How can a small protein grip a surface where oily side chains sit right beside charged ones? This site on ClpS, the ATP-dependent Clp protease adapter protein from Rhodobacterales, is mostly helical and mixes methionine, phenylalanine and leucine with glutamate, histidine and lysine. A binder has to accommodate both kinds of chemistry at once.

The target sequence is: MALPLGNTRSMLSNVTLMADRKDNDDNDVGVALDVKPKTKRPPLYKVMILNDDFTPMEFVVMVLERFFGMSHAQSFELMLTVHKKGLAVVGVYSHEIAETKVAQVMDFAQRHQHPLQCTMEKE

The starting design, a minibinder of 63 residues, is: SEKDKEIIEVLFTLLDIAEEKGFSREEIFKILSKAFKKLEKYSIEEIEEVKKELIKELKELEQ

A model of the two together, with the target as the first chain:
């Protein structure tokens, strides 16, 4: 159980052999260090529904239930948030999935002749 | 529409009251959904009286 900390003896394994850099850090050592930042995650995109004066409130609830998998209560709450704040984030997805969700909502609203807008932006 | 705006104002009033009474989030939005369906059935001139009735019912409701 203990974790040996040990510490120290680095066994040299190995990577270090390569240059014997020191540790530590990359800050110092030569660093041409390979810069592998954890910031290279794939970008995510917020999908949002915007308020308008003409789309029926029940239609917004239906969209949230059907395309975003929300319960009725969650959908009603988010619909009210859209009215109060002017928009609401309804999900966060990879680029391709966010584009698909936006297209699905926009097509559904257009076929039902409602001006509801759905958009996405990078998180 | 003007009726929809008035309905939304009623719903926010009911939300505030339900939060003060300590209903859970899920319960609150079920209450509001039912209130909305009732309000839709009335004319804009009737909304104020329906609001008063809904407020009274909510204040008397036990959780």
């Amino acid at each position: 159980m203990a974790l040996p900390l040990g510490n120290t003896r680095s066994m040299l394994s190995n990577v270090t052999l390569m240059a014997d850099r020191k540790d530590n850090d990359d800050n110092d050592v030569g660093v041409a260090l390979d810069v592998k930042p954890k910031t290279k995650r794939p970008p995510l995109y917020k999908v949002m529904i915007l308020n308008d004066d003409f789309t029926p409130m029940e239609f917004v609830v239906m969209v949230l239930e059907r395309f975003f998998g929300m319960s009725h209560a969650q959908s009603f709450e988010l619909m009210l948030t859209v009215h109060k704040k002017g928009l609401a984030v309804v999900g966060v997805y990879s680029h391709e999935i966010a584009e698909t969700k936006v297209a699905q909502v926009m097509d559904f609203a257009q076929r039902h002749q409602h001006p509801l807008q759905c958009t996405m932006e990078k998180e | 529409s003007e009726k929809d705006k008035e309905i939304i104002e009623v719903l926010f009033t009911l939300l505030d009251i339900a939060e003060e009474k300590g209903f859970s989030r899920e319960e609150i939005f079920k209450i509001l959904s039912k209130a909305f369906k009732k309000l839709e059935k009335y004319s804009i001139e009737e909304i104020e009286e329906v609001k008063k009735e809904l407020i009274k019912e909510l204040k008397e409701l036990e959780q």

All structures and outcomes here are computed predictions, and none has been tested by experiment.

The binder meets the target with two helices. On the first, Asp4 and Ile8 lie against target Met57, Leu11 touches target Phe76, and Phe12 rests on target Leu80 and Lys84. On the second, Phe29, Leu32, Ser33 and Phe36 gather around target Phe76, while Arg25 forms a salt bridge with target Glu77. Each variant is built from and compared with the best design so far, called the reference, which at first is the starting design.

Would Ile8Asn together with Lys37His be a step backward for this binder?

Prediction: Yes, binding worsens, and neither swap is kept. In the reference, Ile8 on the first helix sits against target Met57 and His83, while Lys37 on the second makes no steady contact with the target. The variant cannot be placed on the target with confidence. Trading a hydrophobic contact for a polar amide is the likelier cause, although the two swaps are not tested separately.

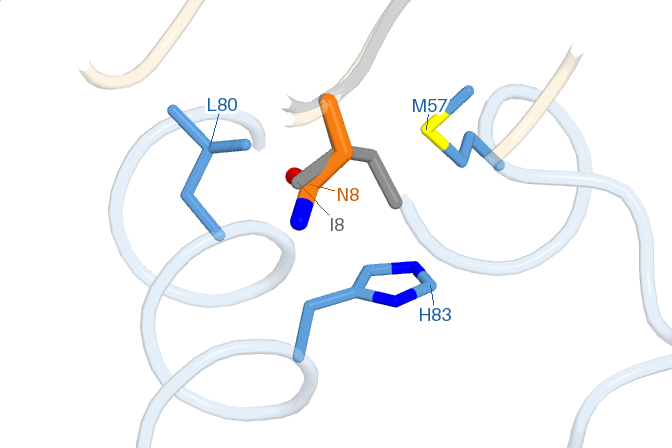
Ile8Asn is overlaid on the reference pose near target Met57, Leu80 and His83, with the old side chain in gray, the new one in orange and target residues in blue. Here and below, any dashes link polar atoms that lie close in one sampled model; the discussion ignores those that don't recur across predictions.

Does Glu40Lys render the binder less effective at binding the target?

Prediction: No, more effective, and this variant becomes the reference. Glu40, on the binder's second helix, holds a negative charge close to that of target Glu58. The lysine only grazes Glu58, so the gain probably comes from relieving repulsion more than from forming a new charge pair.

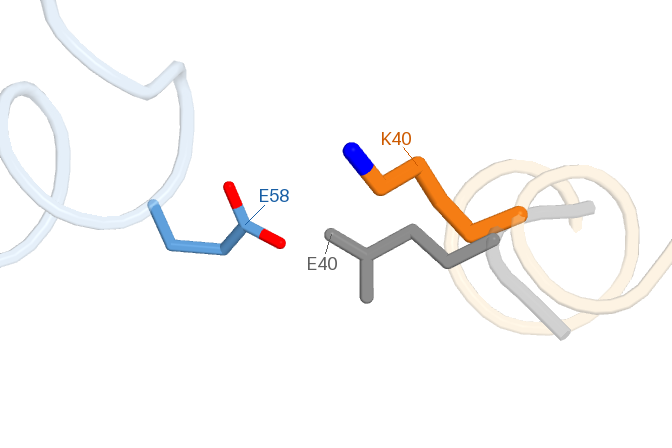
Glu40Lys is shown beside target Glu58.

How does the Phe12Met variant bind the target compared with the reference?

Prediction: It binds far more weakly. Phe12 lays its ring against target Leu80 and Lys84, and with methionine there the binder has no reliable pose. Methionine is also hydrophobic, which suggests that this spot needs the flat, rigid shape of the ring as well as its oiliness.

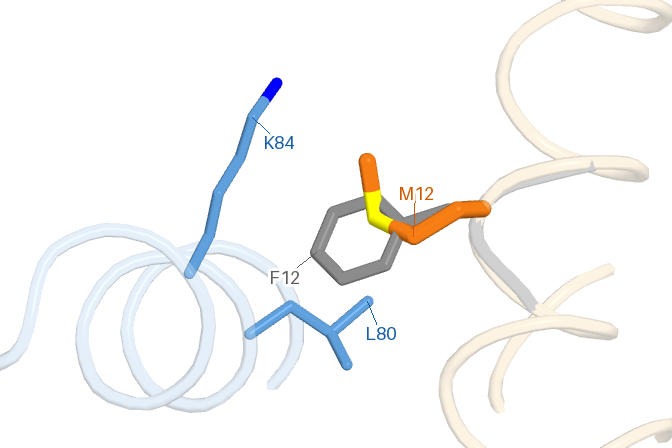
Phe12Met is overlaid on the reference pose beside target Leu80 and Lys84.

Is the Phe29Gly variant a stronger binder?

Prediction: No, it is a much weaker one. From the second helix, Phe29 reaches target Ala73, Phe76, Glu77 and Leu80, whereas glycine scarcely brushes Ala73. Binder Leu11 picks up a contact with target Leu80, but this does not make up the loss. Removing the side chain probably leaves a gap, and glycine may also loosen the helix.

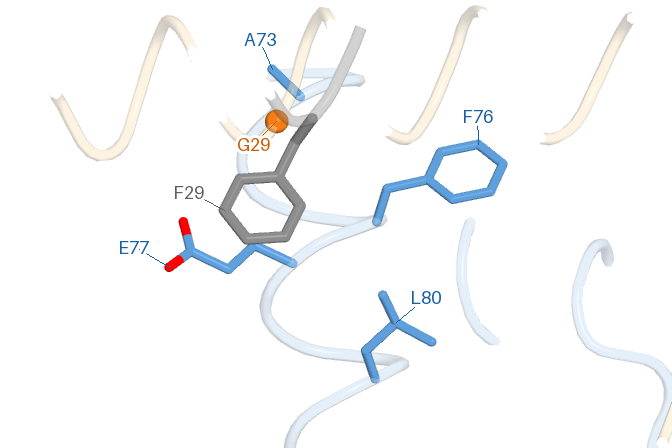
Phe29Gly is shown with target Ala73, Phe76, Glu77 and Leu80.

Would Ser33Val set this binder back?

Prediction: Yes, binding worsens sharply. Ser33, on the second helix, forms a hydrogen bond to target His72 and nestles against target Phe76. With valine, no convincing bound arrangement emerges. Valine lacks the hydroxyl and branches close to the backbone, so either lost polarity or added bulk could be responsible.

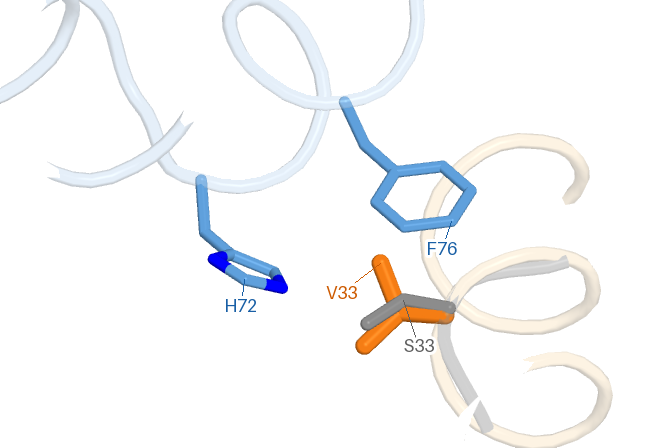
Ser33Val is overlaid on the reference pose near target His72 and Phe76.

Does Phe29Ile make the binder less effective?

Prediction: No, more effective, and Ile29 joins Lys40 in the reference. Isoleucine keeps the contacts with target Ala73 and Glu77 but gives up those with Phe76 and Leu80. Elsewhere, binder Ile7 comes to rest on target Met57, while binder Leu11 draws away from target Phe76. A more compact hydrophobic side chain may let the helices settle differently, though the contacts alone do not explain the gain.

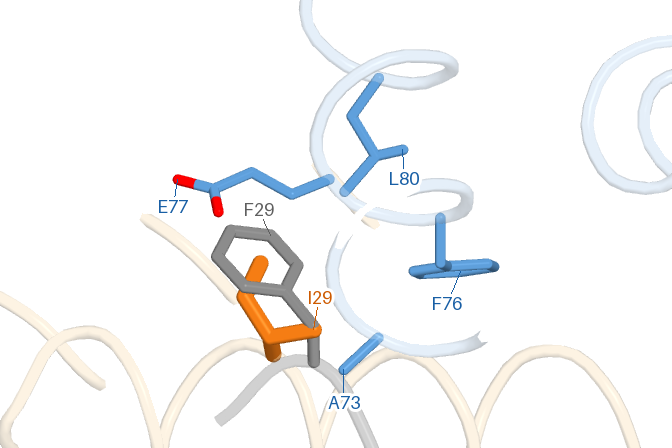
Phe29Ile is shown among target Ala73, Phe76, Glu77 and Leu80.

How does the Ser33Thr variant bind compared with this new reference?

Prediction: It binds far more weakly. In this reference, Ser33 lies against target Phe76 without a steady hydrogen bond to target His72. Threonine hardly touches Phe76, and binder Ile7 loses its contact with target Met57. Since threonine keeps a hydroxyl and still fares badly, the branched shape it shares with valine looks like the problem.

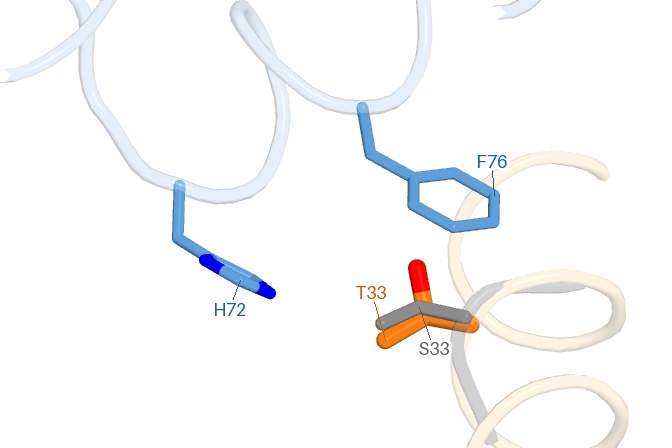
Ser33Thr is shown with target His72 and Phe76.

Is the Asp4Trp variant a stronger binder?

Prediction: No, it is far weaker. Asp4, near the start of the first helix, leans on target Met57, and the tryptophan variant finds no dependable pose. An aromatic ring often pairs well with methionine, but this one may be too large for the space.

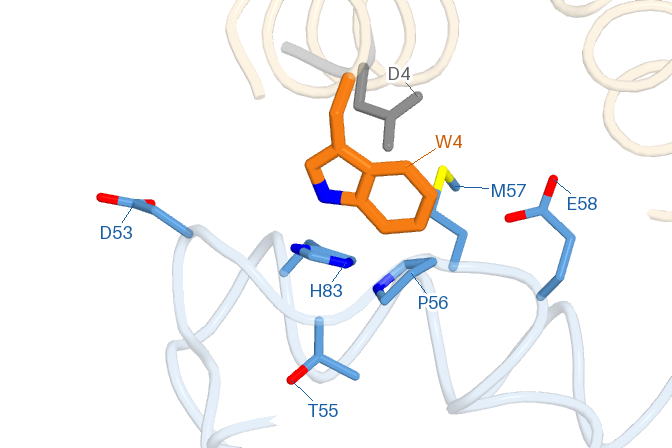
Asp4Trp is shown with target Asp53, Thr55, Pro56, Met57, Glu58 and His83.

Would Phe12Arg be a step backward?

Prediction: Yes, a large one. Phe12 now contacts target His83 as well as Leu80 and Lys84, and with arginine the binder's placement becomes uncertain. As with methionine, the ring is lost, and a positive charge near target Lys84 may add a further penalty.

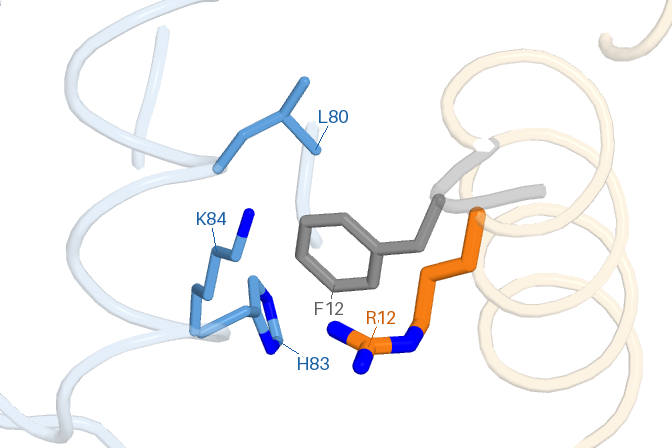
Phe12Arg is shown beside target Leu80, His83 and Lys84.

Does Ile29Val leave the binder less effective at binding the target?

Prediction: Yes, much less effective. Valine touches the same target residues as isoleucine, Ala73 and Glu77, so the contacts do not account for the drop. One possibility is that a side chain shorter by a carbon fills the space less snugly.

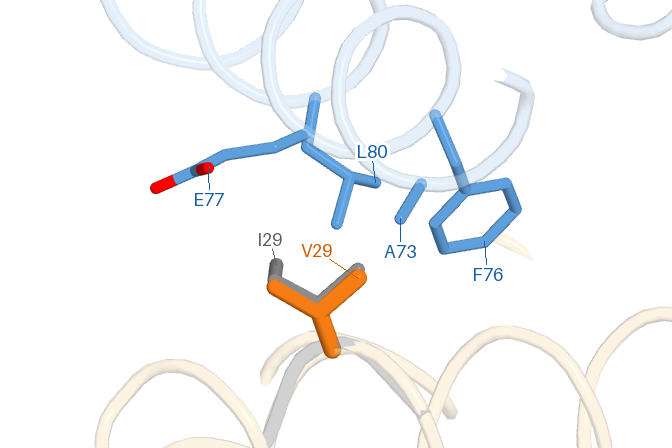
Ile29Val is shown with target Ala73, Phe76, Glu77 and Leu80.

How does the Phe12Trp variant compare with the reference in binding?

Prediction: It binds far more weakly. The fit of Phe12 against target Leu80, His83 and Lys84 gives way to a complex that cannot be modelled with confidence. Tryptophan is aromatic but larger. Taken with methionine and arginine, it suggests that this patch selects for the particular size and shape of phenylalanine.

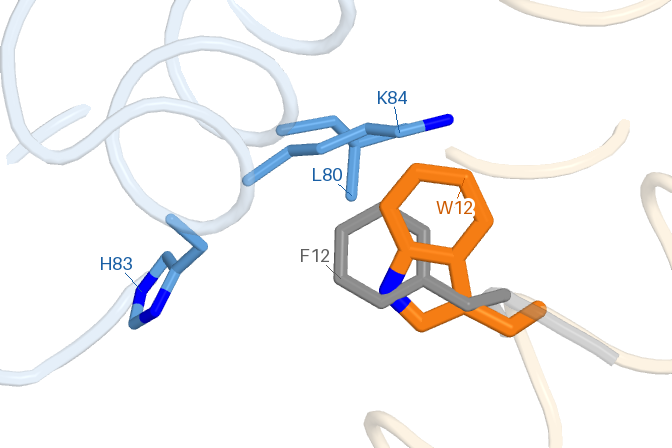
Phe12Trp is overlaid on the reference pose beside target Leu80, His83 and Lys84.

Is the variant with Ser1Asp and Ile8Leu a stronger binder?

Prediction: No, it binds about as well, and the reference stays unchanged. At the binder's tip, Ser1 only skims target Asp53, while Asp1 forms a backbone-to-backbone hydrogen bond with it. Leu8 keeps the contacts that Ile8 makes with target Met57 and His83, as suits a side chain of the same size and character. Both swaps may be neutral, or their effects may cancel.

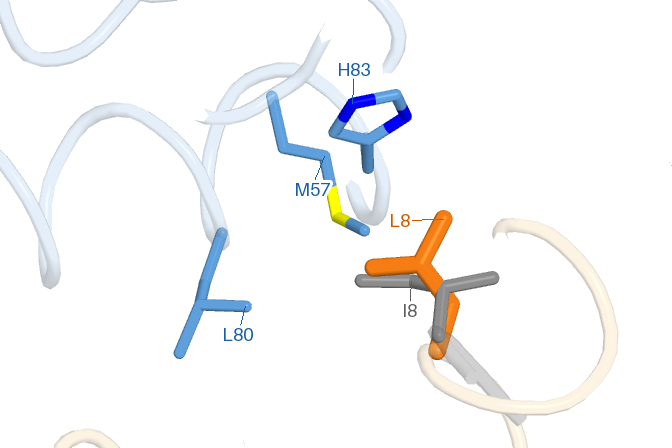
Ile8Leu is shown with target Met57, Leu80 and His83.

Would Leu11Phe be a step backward for this binder?

Prediction: Yes, binding worsens greatly. Leu11, on the first helix, makes only glancing contact with target Phe76 and Leu80 in the reference. With phenylalanine, the binder has no trustworthy pose, perhaps because the ring crowds its neighbours. A light contact need not mean there is room to fill.

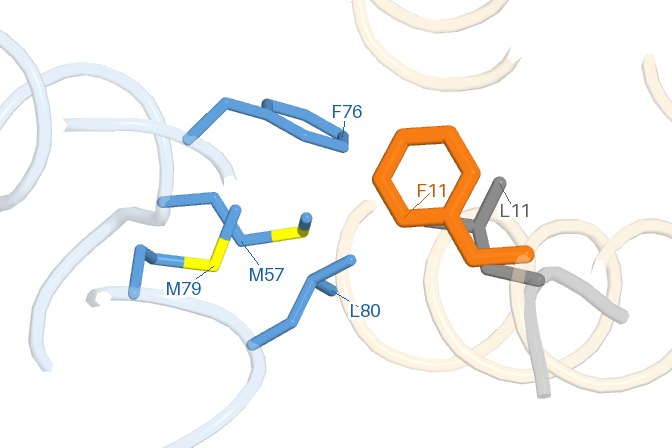
Leu11Phe is shown among target Met57, Phe76, Met79 and Leu80.

Does Ile29Arg render the binder less effective?

Prediction: Yes, far less effective. Ile29 sits against target Ala73 and Glu77, and although arginine could in principle pair with that glutamate, no well-defined complex results. Binder Arg25 already supplies such a partner, and position 29 seems to need nonpolar bulk instead.

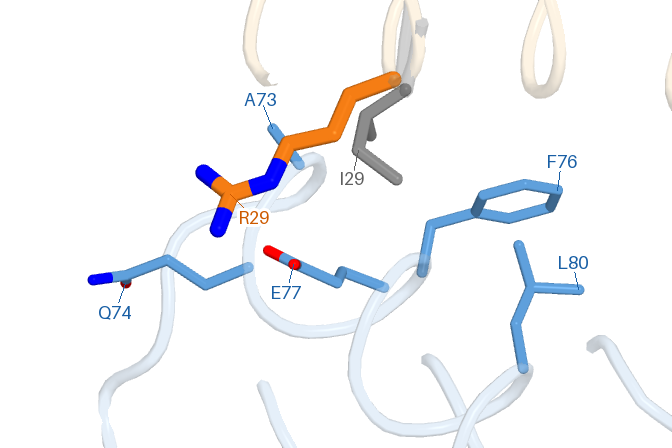
Ile29Arg is overlaid on the reference pose near target Ala73, Gln74, Phe76, Glu77 and Leu80.

How does the Ile29Glu variant bind relative to the reference?

Prediction: It binds much more weakly. Once more, replacing the isoleucine that meets target Ala73 and Glu77 leaves the pose in doubt. Repulsion from Glu77 may contribute, but since both charges fare badly, the shared cause is probably the cost of taking a charged group out of water and into a close-fitting interface.

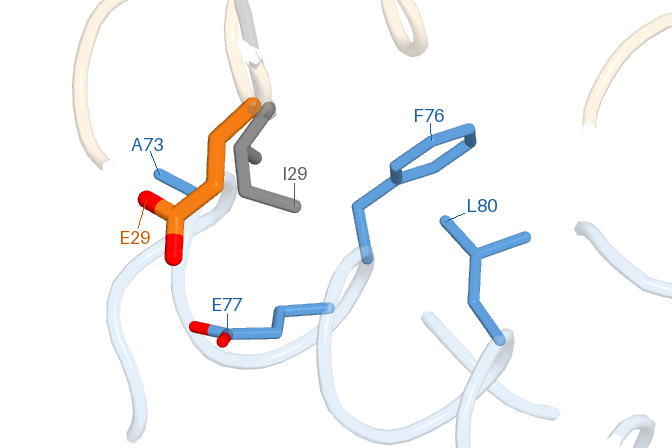
Ile29Glu is overlaid on the reference pose near target Ala73, Phe76, Glu77 and Leu80.

Is the variant with Ile8Tyr and Lys40Asn a stronger binder?

Prediction: Yes, stronger, and both swaps are kept. Tyr8 retains the contacts of Ile8 with target Met57 and His83 and extends to Met79 and Leu80. Asn40 forms a hydrogen bond with target Glu58, which Lys40 only grazes, and binder Asp4 gains a hydrogen bond to the backbone of target Met57. Wider coverage by the ring and a polar partner for the glutamate are both plausible benefits, but neither swap can be credited alone.

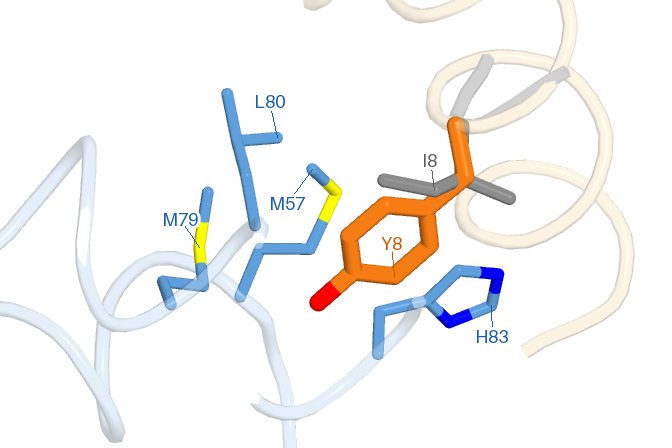
Ile8Tyr is shown with target Met57, Met79, Leu80 and His83.

This last variant is the best design overall. It differs from the start by Ile8Tyr, Phe29Ile and Glu40Asn, the last reached by way of lysine. It is predicted to bind far better than the starting design, and its interface is modelled with confidence.

The final sequence is: SEKDKEIYEVLFTLLDIAEEKGFSREEIIKILSKAFKKLNKYSIEEIEEVKKELIKELKELEQ

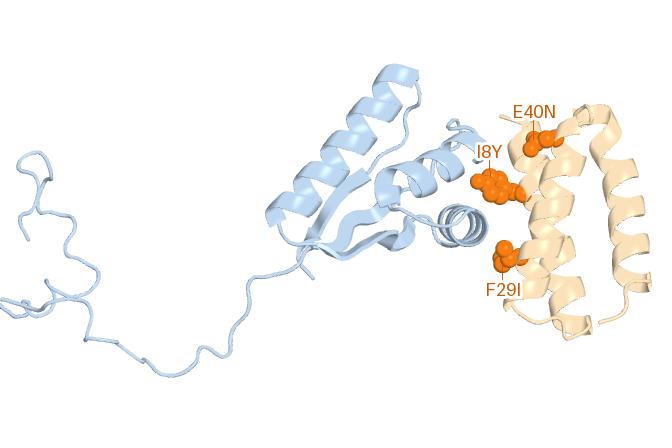
The final complex is shown with the target in pale blue, the binder in pale orange and the side chains that differ from the start as orange spheres.

For this target, the predictions favor closely fitted hydrophobic side chains bordered by compatible polar ones. On the binder's first helix, that means phenylalanine at position 12 against target Leu80, His83 and Lys84, and a hydrophobic or aromatic residue at position 8 against target Met57 and His83, with tyrosine in the best design. Binder Asp4 and Ile7 add to the cover over target Met57.

On the second helix, they favor isoleucine at position 29, ahead of phenylalanine, and a small serine at position 33 beside target Phe76. Position 40 does better with lysine, or with asparagine alongside Tyr8, than with an acid facing target Glu58. Binder Leu32 and Phe36 also contact target Phe76, and Arg25 pairs with target Glu77, though no swap tests these three.

The predictions argue against charge or a side chain smaller than isoleucine at binder position 29, branching at 33, large rings at 4 and 11, and replacing Phe12, even with a residue of similar chemistry.